Side-chain replacements in a nanobody against a Rhodanobacteraceae protein

The target was a putative DNA-binding domain-containing protein from Rhodanobacteraceae.

Target sequence: MSGLRAMQRQLADALRADAMPHLASLHGDGVADATSRLAVYHHGYRLRLVEALRTEFPGLALLAGKRFANVLHDYVTAHPSTHFNIRWHGEGLADFLAYASPWCERPALAEMAQLDWAISTAFDAADHPTITASELAHVPPDGWATLRLHPLPHARVLRVTHNIAALRRAADRGTARPALRRLRQPRHLLVWRPALEVRYRPVAPAEFPALQAALHGETFAKLCERLAQRHGARSALPRMAALLGQWMNEGLIGRLDTT

Starting nanobody sequence: DVQLVESGGGLVQPGGSLRLSCAASGFTVSDYTSGWFRQAPGKEREFIGTIYSKYGSAWYAVSEKGRFTISRDNSKNTLYLQMNSLRPEDTAVYYCARRDEGLLDDYFAYWGQGTLVTVSS

Every structure and effect described here is a model's prediction, and none was verified by measurement.

The first design replaced Tyr52 to Phe in the binder's CDR2 and Leu104 to Asp in its CDR3, numbering sequentially along the chain. Predicted binding deteriorated sharply. Tyr52 had hydrogen-bonded to target Asp95, while Leu104 had rested against target Arg156 and Leu158. The variant could not be placed reliably, so the lost hydroxyl, the charge at a greasy contact, or both may have been responsible.

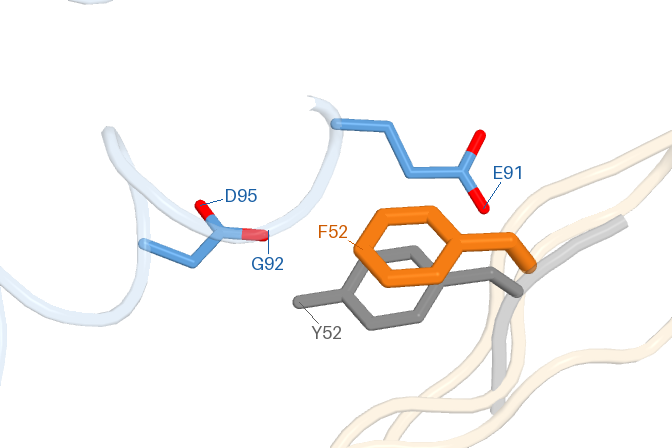
Tyr52 to Phe near target Glu91, Gly92 and Asp95, with the old side chain gray, the new one orange and target residues blue. These views use one predicted model apiece and draw its polar contacts as dashes; the text goes by what most predictions agree on, which may be fewer bonds.

Lys54 to Trp, within CDR2, disfavored binding in the model. The lysine had lain against target Trp88, and with tryptophan no dependable binding arrangement emerged. Perhaps the rigid ring could not fit where a flexible chain had.

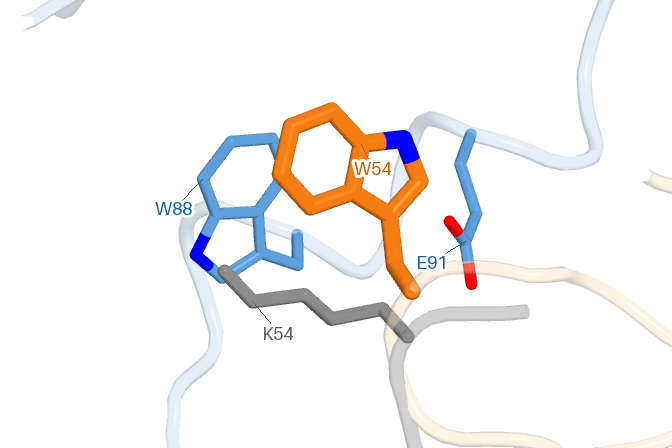
Lys54 to Trp beside target Trp88 and Glu91.

In silico, Lys54 to Arg with Tyr55 to Gly left affinity about the same. Arginine kept the contact with target Trp88, while glycine gave up the tyrosine's packing against target His83 and Trp88, only grazing the histidine. That ring therefore seemed dispensable, at least alongside arginine. The starting nanobody remained the parent sequence.

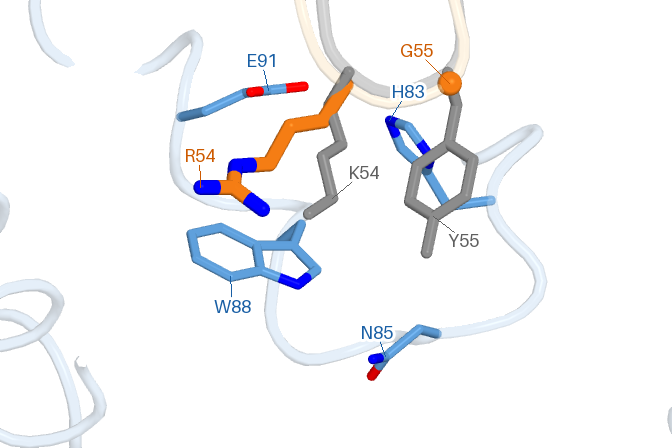
Lys54 to Arg and Tyr55 to Gly among target His83, Asn85, Trp88 and Glu91.

Gly102 to Val, in CDR3, rendered the nanobody a far stronger predicted binder. Valine preserved the backbone hydrogen bond to Val157, in a target strand, and added contact with Leu215, in a target helix. Covering that leucine plausibly helped, although the whole binder also shifted, bringing its Phe37 against target Tyr99 and its Trp59 against target Ala78. This became the parent sequence.

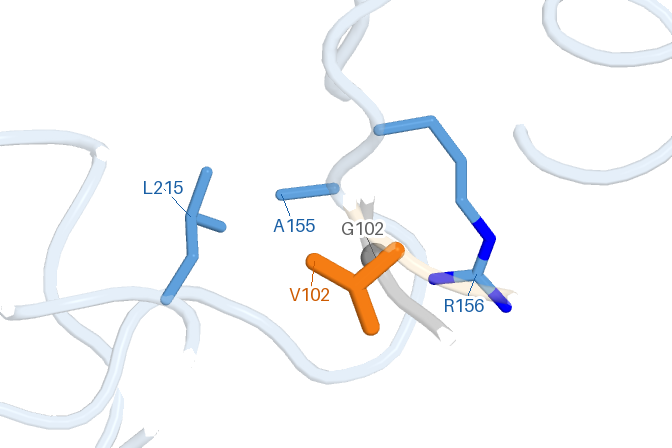
Gly102 to Val near target Ala155, Arg156 and Leu215.

The design with Val102 to Glu came out likely looser than the parent sequence. The backbone bond to target Val157 survived, but the Leu215 contact disappeared, and binder Leu103 lost its contact with target His216. A carboxylate was presumably a poor partner for the nonpolar leucine.

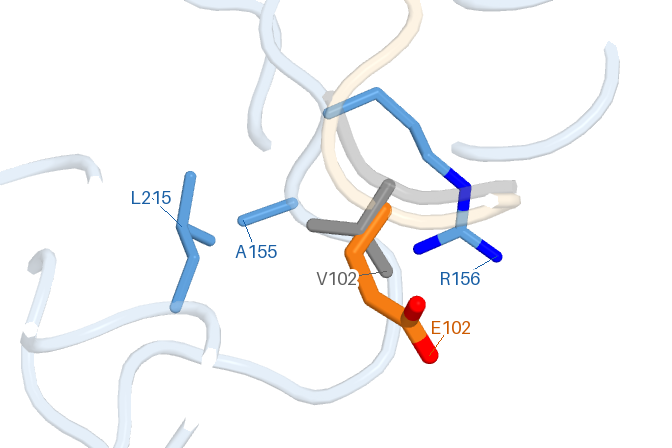
Val102 to Glu near target Ala155, Arg156 and Leu215.

Next door, Leu103 to Asn impaired modelled binding. The leucine had nestled among target Val157, Phe208, Gln212 and His216, which asparagine scarcely reached. New hydrogen bonds elsewhere in CDR3 did not compensate, suggesting that this site needed hydrophobic bulk.

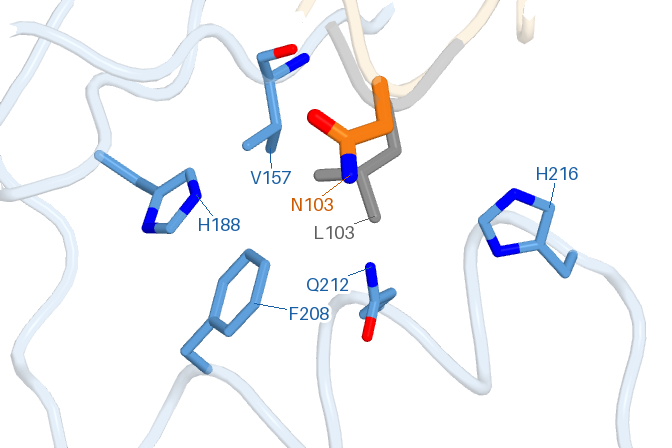
Leu103 to Asn amid target Val157, Phe208, Gln212 and His216.

With Tyr55 to Thr and Trp59 to Ile, both in CDR2, predicted binding improved. Threonine stayed against target Trp88 and traded a hydrogen bond to target Asn85 for one to Glu91. Isoleucine retained target His79 and Phe96 and reached Gly92, but gave up Ala78, Tyr99 and Ala100. Binder Tyr52 and Ser57 also gained hydrogen bonds to target Asp95 and Glu91, respectively. Better pairing with these acids may have driven the gain, though neither replacement was tested alone. Both were carried forward.

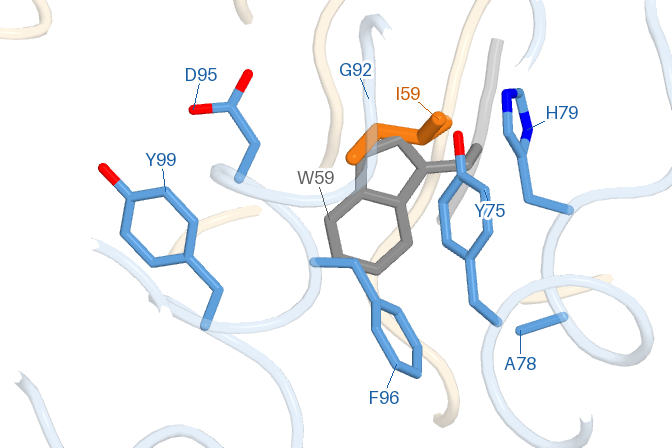
Trp59 to Ile near target Ala78, His79, Gly92, Phe96 and Tyr99.

Leu103 to Ile together with Asp106 to Leu was computed to raise affinity. Isoleucine held on to target Val157 and Gln212, a smaller footprint than leucine's. Asp106 had lacked a consistent partner, whereas Leu106 met target Ala94, Ala98, Ala110 and Gln114, and its backbone hydrogen-bonded to target Tyr99. Binder Leu104 added a backbone bond to target Arg159. A nonpolar chain on an alanine-rich surface was an appealing explanation, but the gain belonged to the pair, and both entered the parent sequence.

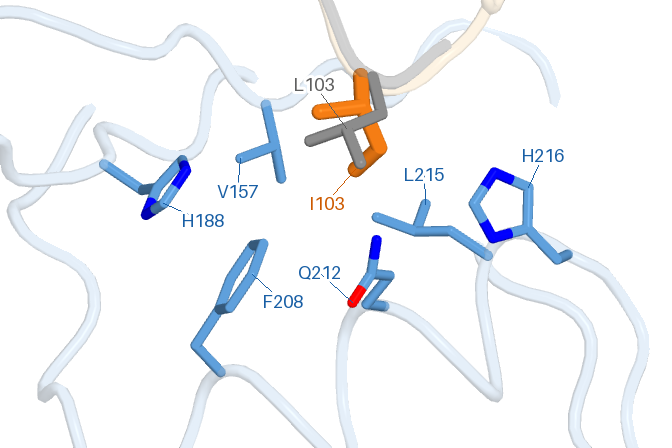
Leu103 to Ile amid target Val157, Phe208, Gln212 and His216.

Thr50 to Ser with Leu106 to Tyr made the nanobody a weaker predicted binder. Either residue at position 50 merely brushed target Asp95. Tyrosine kept target Ala98 and Ala110 and reached Glu111, but lost Ala94 and Gln114. The ring may have suited that surface less well, although a cost from the serine could not be excluded.

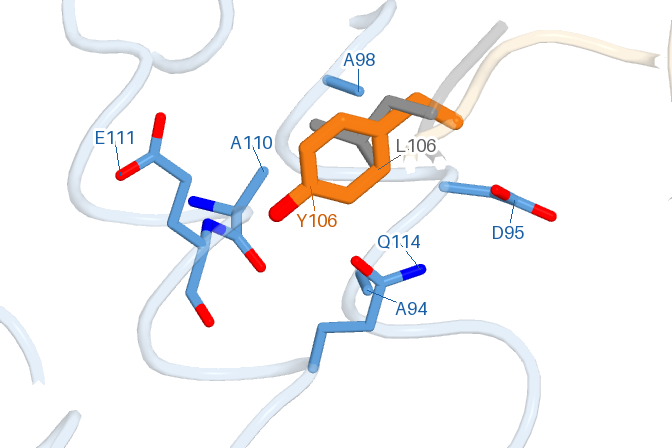
Leu106 to Tyr near target Ala94, Ala98, Ala110, Glu111 and Gln114.

The design combining Thr33 to Lys, in CDR1, with Ile59 to Trp was predicted to bind more tightly than the parent sequence. Where threonine had made no lasting contact, lysine formed a salt bridge with target Asp95 and a hydrogen bond to the backbone of target Glu91. The returning tryptophan spread across target Ala78, His79, Phe96, Tyr99 and Ala100. Charge pairing and broader coverage could each have contributed, and both replacements were kept. Tryptophan had thus left in one improved design and returned in another, a reminder that a pair's result says little about either member.

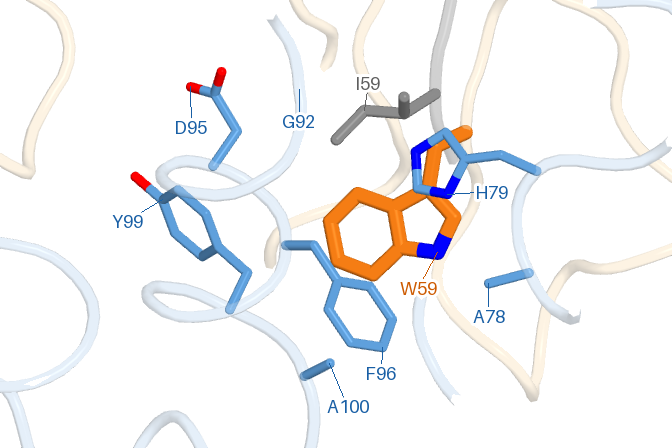
Ile59 to Trp near target Ala78, His79, Phe96, Tyr99 and Ala100.

With Lys33 to Tyr, predicted binding fell steeply. Tyrosine touched and hydrogen-bonded to target Glu91, but the salt bridge to Asp95 was gone, and binder Tyr52 lost hold of target His79 and Glu91. This single replacement suggested that a positive charge served the acidic patch much better than a neutral ring.

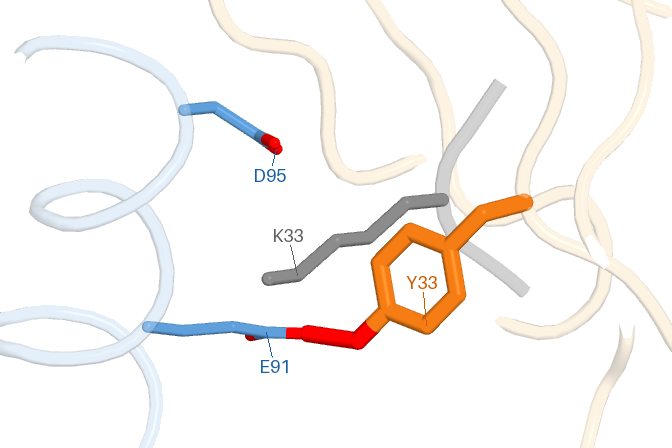
Lys33 to Tyr beside target Glu91 and Asp95.

Ser57 to Ala, within CDR2, had an essentially neutral influence on modelled binding. In this parent sequence the serine had no stable partner, and alanine only skimmed target His83, so the hydroxyl apparently mattered little. Serine stayed.

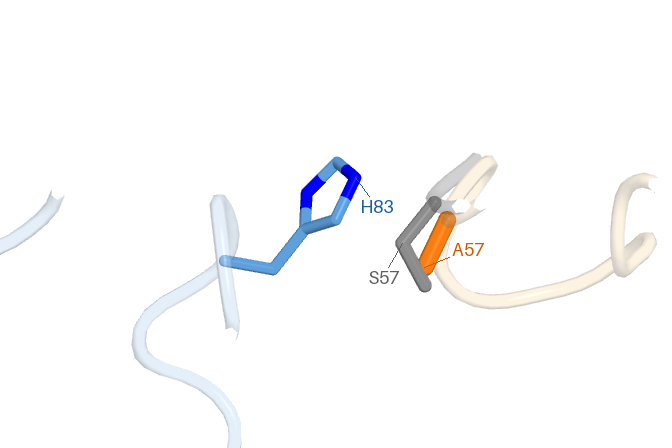
Ser57 to Ala beside target His83.

By computation, Val102 to Lys hardly altered affinity. Lysine kept both the backbone bond to target Val157 and the contact with Leu215. It added a hydrogen bond to the backbone of target Pro153, but put its charge near the likewise positive Arg156. Its hydrocarbon stem probably stood in for valine, supplying packing that glycine and glutamate had lacked. Valine was retained.

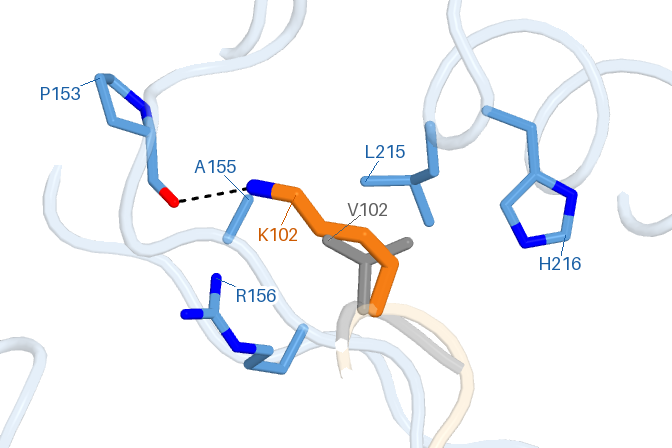
Val102 to Lys near target Pro153, Arg156 and Leu215.

Ser53 to Asp with Arg99 to Phe left the nanobody a far weaker predicted binder. Ser53 had only grazed target Glu91, but Arg99 had formed a salt bridge with target Asp95, and neither new residue engaged the target consistently. Losing that bridge was a plausible cause, though adding an acid near an acidic surface may also have hurt.

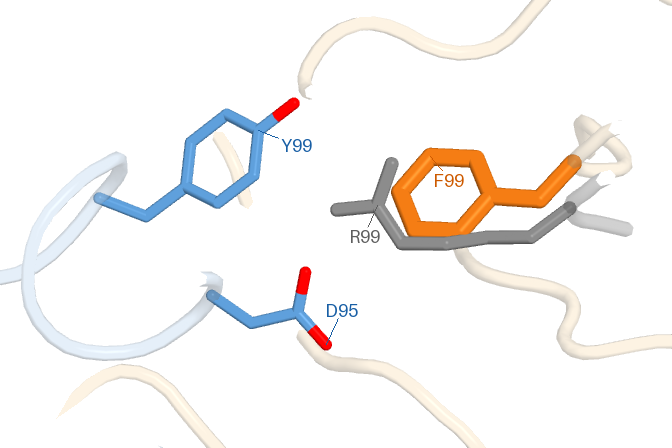
Arg99 to Phe near target Asp95 and Tyr99.

The design with Asp100 to Gln and Glu101 to Tyr was expected to bind far more loosely than the parent sequence. Asp100 had hydrogen-bonded to target His216, and the backbone of Glu101 to target Arg156. Both acids were removed at once and the model found no trustworthy placement, so the contacts could not settle the cause.

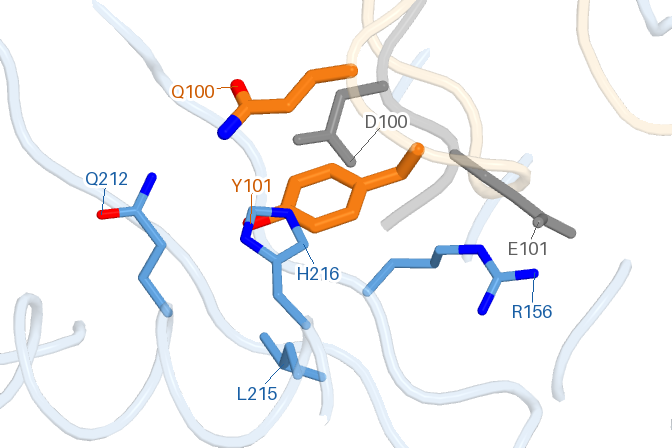
Asp100 to Gln and Glu101 to Tyr, laid onto the parent sequence's pose, near target Arg156, Gln212, Leu215 and His216.

Leu104 to Phe greatly impaired computed binding. The ring still met target Arg156 and Leu158 and even reached Ala118. However, leucine's backbone had paired with both Val157 and Arg159 of the target, and phenylalanine lost the Arg159 bond while gaining one to Gln114. The extra bulk may have pried the loop from the strand.

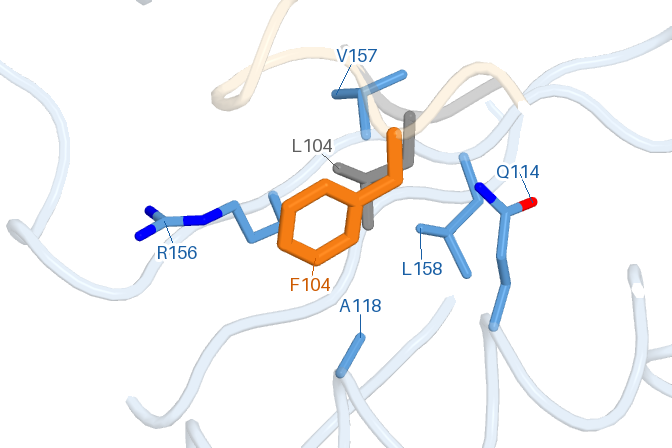
Leu104 to Phe among target Gln114, Ala118, Arg156, Val157 and Leu158.

The best design overall carried Thr33 to Lys, Tyr55 to Thr, Gly102 to Val, Leu103 to Ile and Asp106 to Leu. It was predicted to bind far better than the start, with a confidently modelled interface.

Final sequence: DVQLVESGGGLVQPGGSLRLSCAASGFTVSDYKSGWFRQAPGKEREFIGTIYSKTGSAWYAVSEKGRFTISRDNSKNTLYLQMNSLRPEDTAVYYCARRDEVILDLYFAYWGQGTLVTVSS

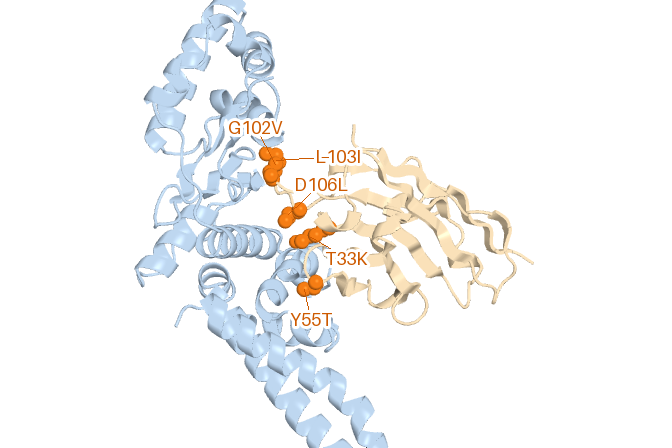
The whole final complex, with the target pale blue, the binder pale orange and side chains that differ from the start as orange spheres.

So what did this target want? Around its acidic Glu91 and Asp95, the predictions favored positive binder residues, Lys33 and Arg99, accompanied by the hydroxyls of Tyr52 and Thr55. Nearby, lysine or arginine at binder position 54 lay against target Trp88, and the binder's aromatic Phe37, Phe47, Trp59 and Phe108 gathered around target Tyr99.

Along the target's strand and neighboring helices, they favored a CDR3 with backbone pairing and aliphatic side chains: one at 102 able to reach target Leu215, isoleucine or leucine at 103, and leucine at 104 and 106. They argued against bulky rings at binder positions 33, 54 and 104, glutamate at 102 and asparagine at 103. Less certainly, since those replacements came in pairs, they also discouraged tyrosine at 106, aspartate at 104, and giving up Arg99 or the acids at 100 and 101.